The binder covered a largely helical, hydrophobic surface on a holin from Aneurinibacillus, with polar and charged side chains along its margins.

Target sequence: MEIDITAITALGMALTPVVAQYLKVPKKLRSFLAVILITLLNMGNAWLYGDDNLLAASKEGIIAGLMAVGIYSTGKNAIEQTQQRRRKL

Starting minibinder, 93 residues: MSEKELQKAAIKKATKDIIEAFSDIKEFSKYVKDESDALEYLGYLLNFALKIADFVAAAQPDAPEEDIEELKQMLYNVAEYYYLEILEDIANN

Here is the predicted structure of the unmutated complex.
């Protein structure tokens, strides 16, 4: 059973300050690190549960990470992201 | 040389390249003062994007080139966001 992207995002956000402190990442780059961690966690989850589409997992992780750090705000960017997904489908 | 050994070597190189690229971003970000520095910073961000794409391509070698290019465009958009952020920091100080 794969871990849901919402849970992956929450885990990445929780790990970000710990990893940032260990690697001495400046505060202005903590959101960048969070996007990276969420992406890597989503790829790792896909790998562990036999989903061989790591490319799709990386794209999903980037989007979820950008939403979590506020680059894609839930109020404004959620509408824009929904319209973008409809156009792609 | 087997295809598995080639893949392992490509993944190992891509991992090393990602670590170095992130370290370069981290270190250079401390010293950005003006728009010329911000352009160089963008160069570091774009290089990191390329190293991530290299890793995914190595880890999933059957991925279509079109899909890898789409991943690159997503990563370039992330790089642009942080470039614009540092330009705002310069303008406000």
């Amino acid at each position: 059973m794969e871990i849901d992207i919402t849970a992956i995002t929450a885990l990445g956000m929780a790990l970000t300050p710990v990893v940032a402190q260990y690697l001495k990442v400046p505060k202005k780059l903590r959101s960048f690190l969070a996007v990276i961690l969420i992406t890597l966690l989503n790829m790792g989850n896909a790998w562990l549960y036999g989903d061989d589409n790591l490319l799709a997992a990386s794209k999903e992780g980037i989007i979820a990470g950008l939403m979590a750090v506020g680059i894609y705000s839930t109020g404004k960017n959620a509408i824009e992201q929904t319209q973008q997904r409809r156009r792609k489908l | 040389m087997s295809e598995k050994e080639l893949q392992k070597a490509a993944i190992k190189k891509a991992t090393k390249d990602i670590i170095e690229a992130f370290s370069d971003i981290k270190e250079f970000s401390k010293y950005v003062k003006d728009e010329s520095d911000a352009l160089e910073y963008l160069g570091y961000l774009l290089n990191f994007a390329l190293k991530i794409a290299d890793f995914v391509a190595a880890a999933q070698p059957d991925a279509p080139e079109e899909d890898i290019e789409e991943l690159k465009q997503m990563l370039y958009n992330v790089a642009e966001y942080y470039y614009l952020e540092i330009l705002e920091d310069i303008a406000n100080n």

All structures and outcomes here were computed, so every statement about binding is a prediction from a modeled interface. In the starting complex, the binder's first helix lay against target V25, L29 and F32, its second crossed I36 and M43, and its third ran from L55 past I62 toward I71. Each candidate was compared with the parent, the best design up to that point.

## Candidate 1

L71→I sharply reduced predicted binding. In helix 3, L71 had rested against target L55 and K59; with isoleucine, no reliable complex emerged. Branching nearer the backbone may have suited this helical site poorly.

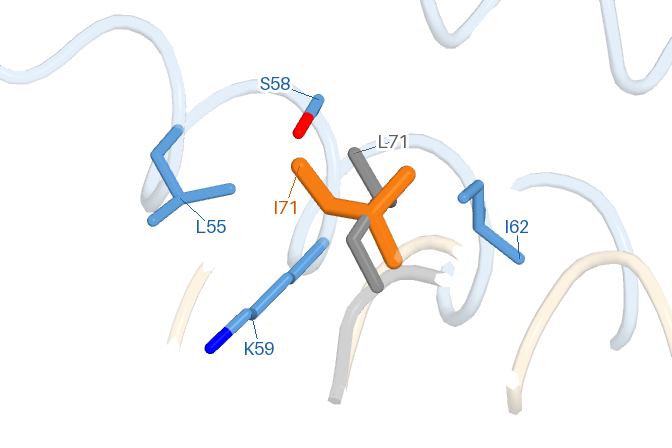
L71→I overlaid on the parent's pose near target L55, S58, K59 and I62, with the old side chain gray, the new one orange and target residues blue. These views use one predicted model apiece and draw its polar contacts as dashes; the description keeps to bonds found in a majority of the models.

## Candidate 2

Y41→Q was expected to hurt. In helix 2, tyrosine had only grazed target L29, and glutamine made no lasting contact. Binder F22 lost target I36 while other contacts formed, leaving no clear explanation.

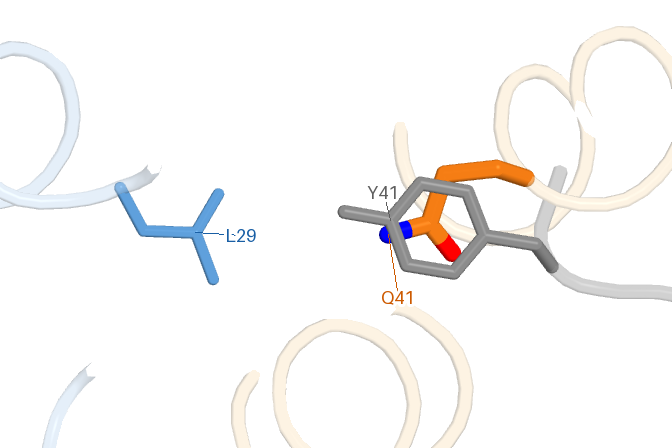
Y41→Q beside target L29.

## Candidate 3

With K26→I + F48→M, predicted binding fell and the binder's placement became uncertain. K26 in helix 1 had hydrogen-bonded to the backbone of target L23, which isoleucine's side chain cannot do. F48 in helix 2 had covered target F32 and I36. Either change could have been responsible.

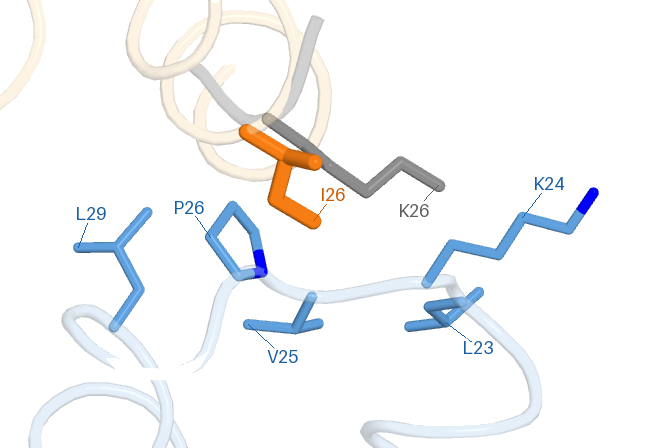
K26→I near target L23, V25 and P26.

## Candidate 4

V56→L + Q60→L was expected to hurt badly. V56 in helix 2 had touched target M43 and L55, while loop residue Q60 hydrogen-bonded to the backbone of target L54 and L55. No dependable pose remained. Crowding at 56 and the missing amide at 60 were both plausible causes.

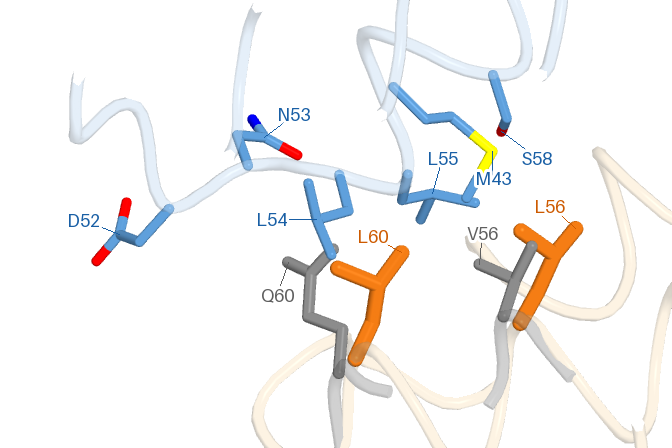
V56→L + Q60→L overlaid on the parent's pose near target M43, N53, L54 and L55.

## Candidate 5

Y82→V brought a large drop in predicted binding. This helix 3 tyrosine had packed against target F32 and I71 and hydrogen-bonded to S31 and the F32 backbone. Valine, with neither ring nor hydroxyl, gave no credible complex.

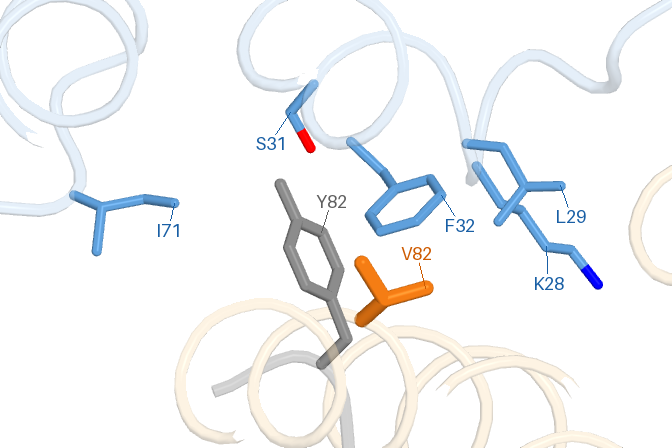
Y82→V near target S31, F32 and I71.

## Candidate 6

Y82→F reduced predicted binding. The ring still met target S31 and F32, but both hydrogen bonds and the I71 contact disappeared, as did binder D89's salt bridge to target K28. Alongside the valine result, this suggested that ring and hydroxyl each contributed.

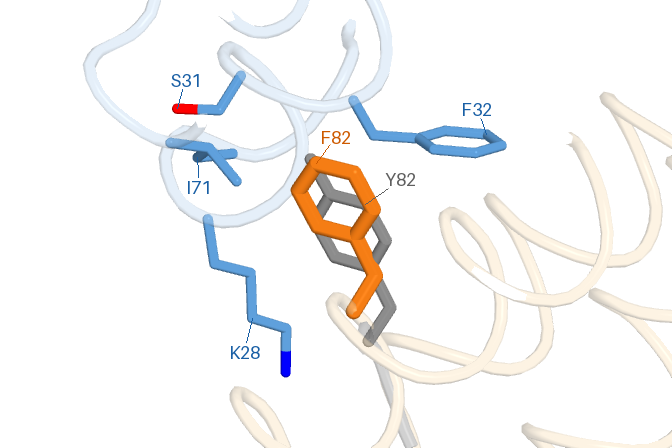
Y82→F near target K28, S31, F32 and I71.

## Candidate 7

I18→T improved predicted binding. Neither side chain at this helix 1 position touched the target consistently, though binder I68 took over from L71 against target L55. The contacts did not explain the gain. This design became the parent.

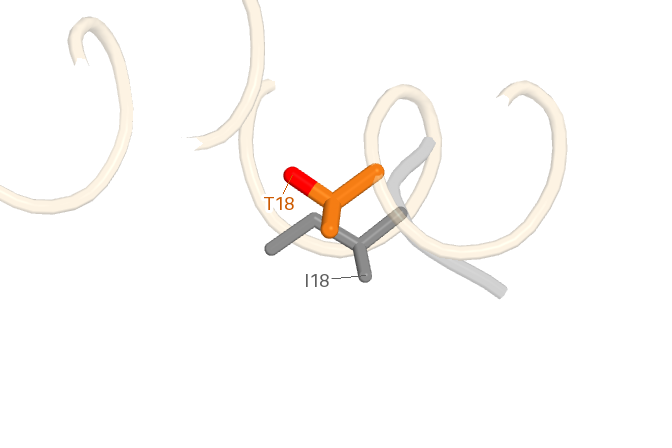
I18→T, with no target residue near enough to draw.

## Candidate 8

Predicted binding was much reduced by Y81→W. In helix 3, tyrosine had leaned on target I71; tryptophan instead met S31, F32 and V69. Binder F22 lost target F32 and I36, suggesting that the larger ring disturbed packing elsewhere.

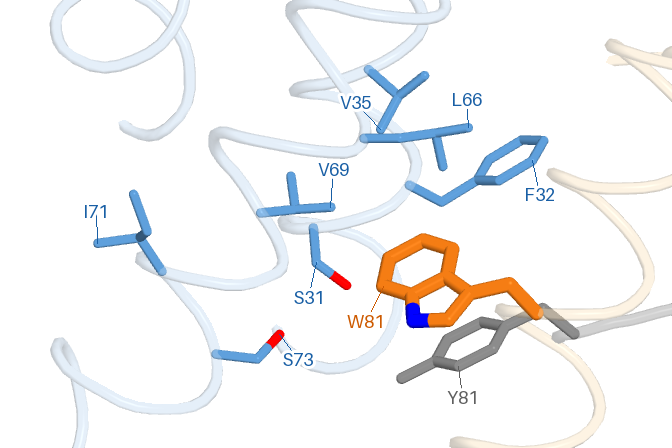
Y81→W near target S31, F32, V69 and I71.

## Candidate 9

E80→Q + E85→I was expected to hurt considerably. These helix 3 glutamates had formed salt bridges with target R86 and R85, respectively. Without them, the binder could not be placed reliably. Lost charge pairing was a likely cause, though neither replacement was tested alone.

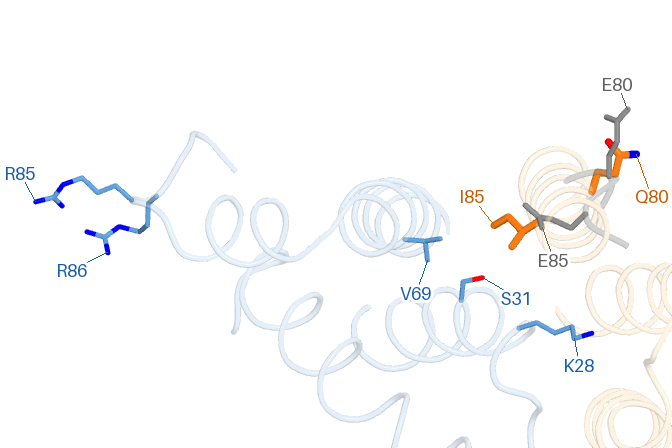
E80→Q + E85→I near target R85 and R86.

## Candidate 10

S29→A + Y41→F greatly reduced predicted binding. In helix 1, A29 packed against target L29, which serine had only brushed, while F41 stayed as marginal as tyrosine. Binder I25 lost target L29 and binder F22 lost I36, but the responsible replacement was unclear.

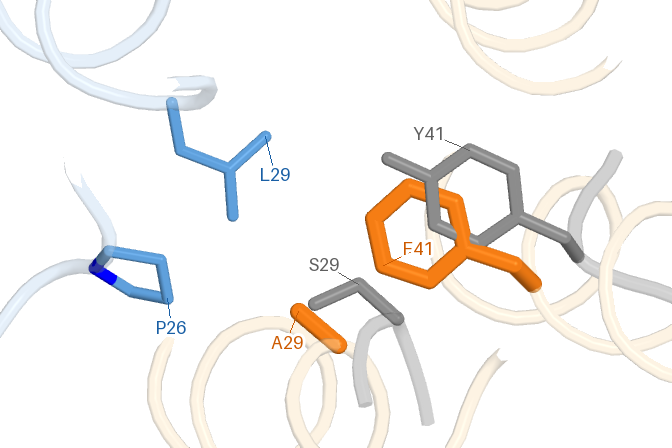
S29→A + Y41→F beside target P26 and L29.

## Candidate 11

For L71→I + E88→M, predicted binding dropped steeply. In this parent, L71 only skimmed target S58, K59 and I62, while E88, farther along helix 3, paired with target R85. No trustworthy pose resulted. Isoleucine had already been costly alone, so the salt bridge's importance remained unknown.

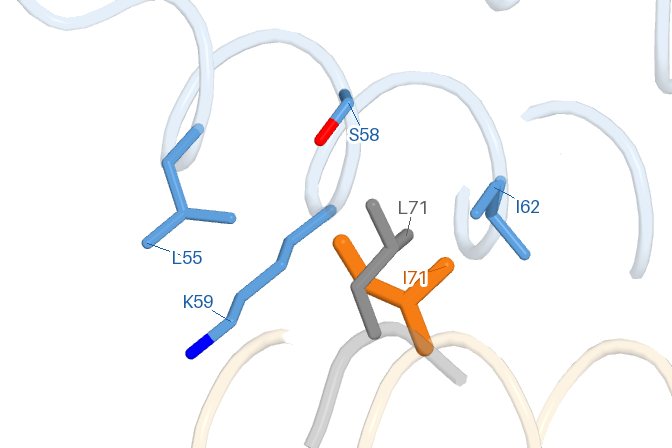
L71→I near target L55, S58, K59 and I62.

## Candidate 12

D67→V + M74→W was expected to do substantial harm. In helix 3, D67 had contacted target L55, and M74 had nestled against K59, I62 and I63. The new pose was unreliable. Tryptophan may have been too bulky there, although valine could also have contributed.

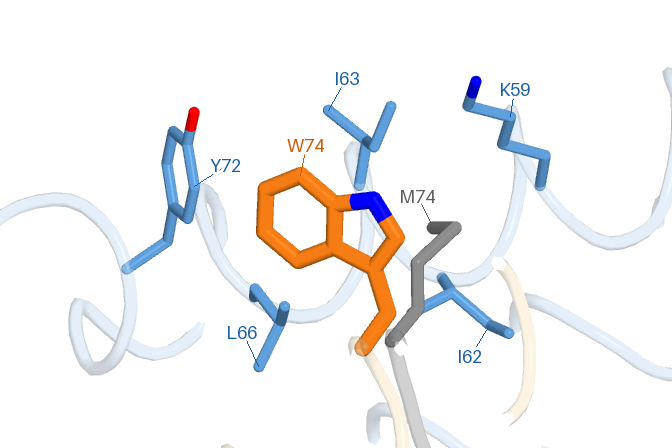
M74→W near target K59, I62, I63 and L66.

## Candidate 13

D34→N + I86→L greatly improved predicted binding. Loop position 34 had no steady target contact before or after. In helix 3, L86 reached target K28, which isoleucine had not, perhaps using the lysine's hydrocarbon stem.

The pose also shifted: binder F22 left target V25, F32 and I36 for Y22 and L23, and binder I25 gained L23. This rearrangement may have supplied the benefit, but neither replacement could be credited alone. Both were carried into the new parent.

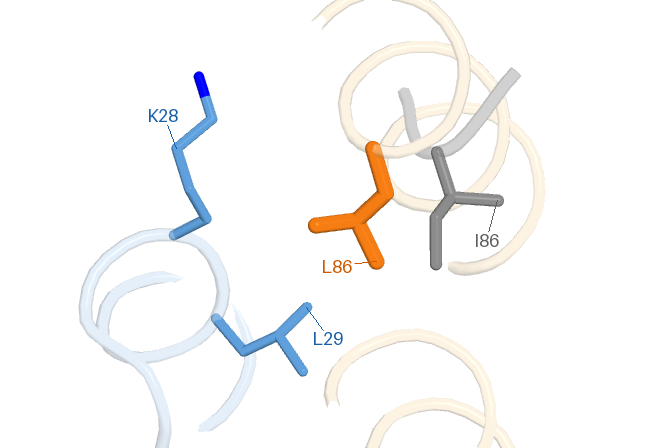
I86→L beside target K28 and L29.

## Candidate 14

L84→T left predicted binding essentially unchanged. In helix 3, leucine had grazed target R85, and threonine was similarly peripheral to T82, R85 and R86. There was apparently little packing to lose, and the parent stayed.

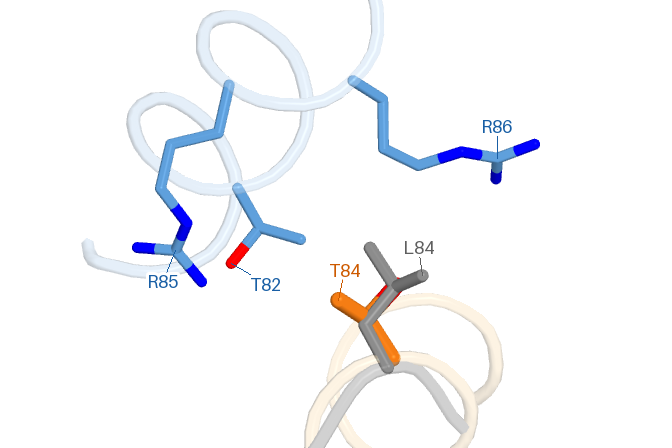
L84→T near target T82, R85 and R86.

## Candidate 15

L42→A + L84→G made little difference to predicted binding and was not retained. In helix 2, A42 kept target L29 but gave up F32, and binder Y41 lost target K24. G84 had no steady contact. Neither leucine seemed essential.

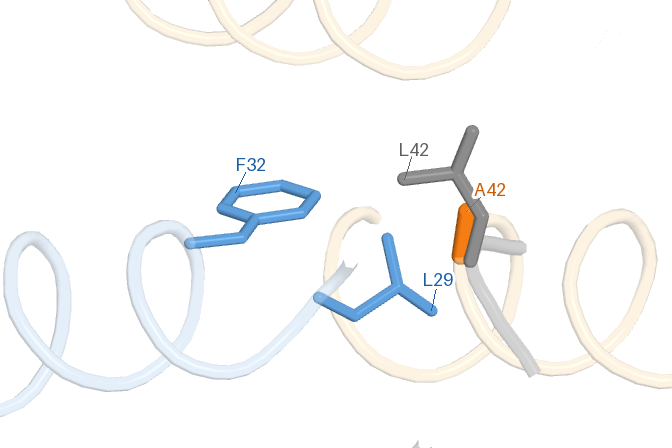
L42→A beside target L29 and F32.

## Candidate 16

M74→K alone was expected to hurt severely. Methionine had lain against target K59, I62 and I63; lysine yielded no convincing pose. It probably brought positive charge too close to two isoleucines and another lysine. Both replacements tried here were consistent with a preference for a slender, nonpolar side chain.

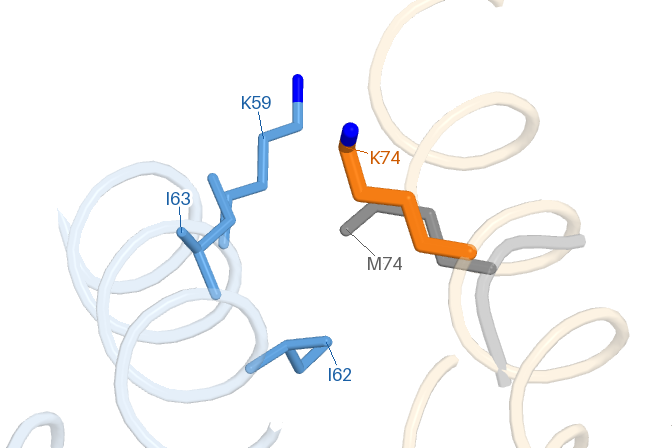
M74→K near target K59, I62 and I63.

## Candidate 17

Predicted binding fell far with Y41→W + Q60→H. In the shifted pose, Y41 hydrogen-bonded to the backbone of target L23 and packed against K24 through P26 and L29. Tryptophan lost that bond and L29. Histidine kept glutamine's bonds to the target backbone at D52 and L54, but not L55. Binder F22 and K26 also lost contacts with target Y22. Poorer hydrogen bonding at either site may have contributed.

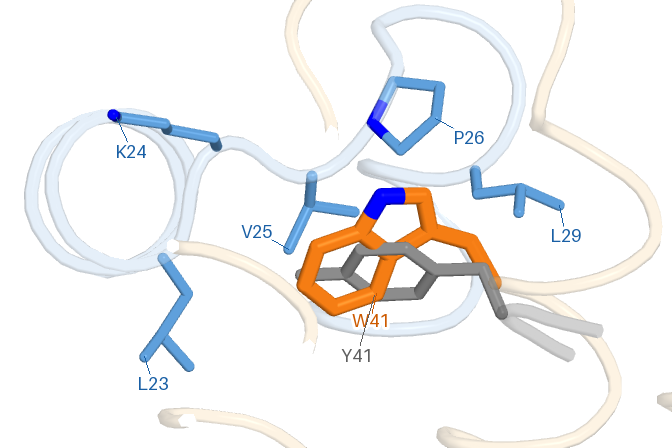
Y41→W near target L23, K24, V25, P26 and L29.

## Candidate 18

With L42→I, predicted binding was about the same, and the parent was kept. Like alanine, isoleucine held target L29 and released F32, suggesting that this F32 contact was dispensable. Elsewhere, binder F55 gained target M43 while binder F48 lost L40.

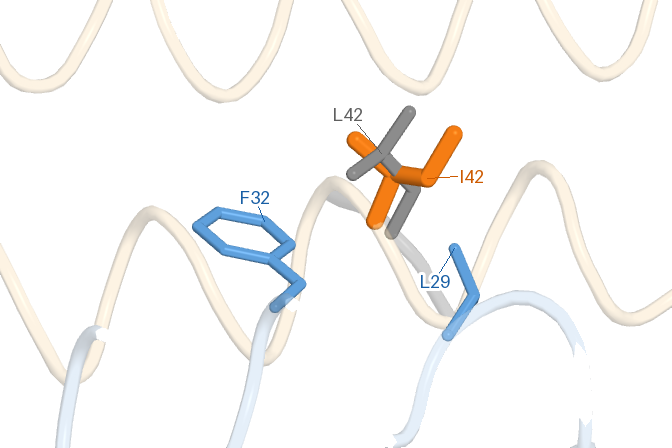
L42→I beside target L29 and F32.

## The design and its target

The best design was candidate 13, carrying I18→T + D34→N + I86→L. Its interface was modeled with confidence, and its predicted binding far exceeded that of the start.

Final sequence: MSEKELQKAAIKKATKDTIEAFSDIKEFSKYVKNESDALEYLGYLLNFALKIADFVAAAQPDAPEEDIEELKQMLYNVAEYYYLELLEDIANN

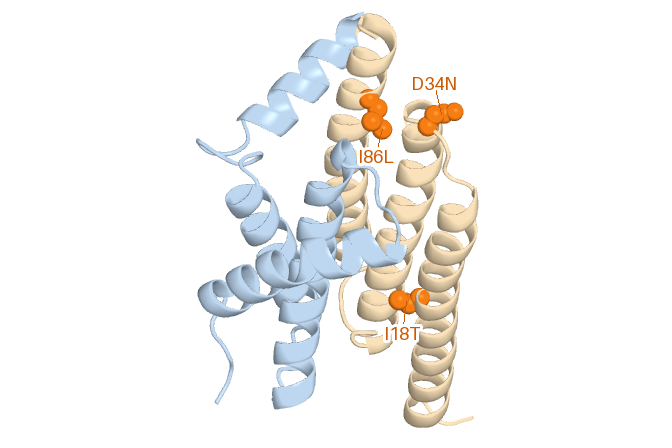
The final complex, with the target pale blue, the binder pale orange and side chains that differ from the start as orange spheres.

The predictions favored broad hydrophobic coverage. Binder F22 and I25 covered target L23, L45 and F48 met I36, V56 met M43 and L55, and V78 met F32 and L66. Single replacements supported leucine at binder 71 against target L55, methionine at 74 against I62 and I63, and tyrosine at 81 against I71. Binder 82 favored tyrosine, with its ring against target F32 and its hydroxyl available to S31.

At the margins, the favored design had binder Y41, K26 and Q60 hydrogen-bonding to target backbone, and E70 and D89 pairing with target K59 and K28, though these interactions were not tested in isolation. Binder 42 and 84 tolerated smaller side chains. The predictions argued against isoleucine at binder 71, positive charge at 74, tryptophan at 81 and loss of the hydroxyl at 82. Both gains came from positions that had no steady target contact beforehand, so the predictions favored keeping the established contacts while varying residues outside them.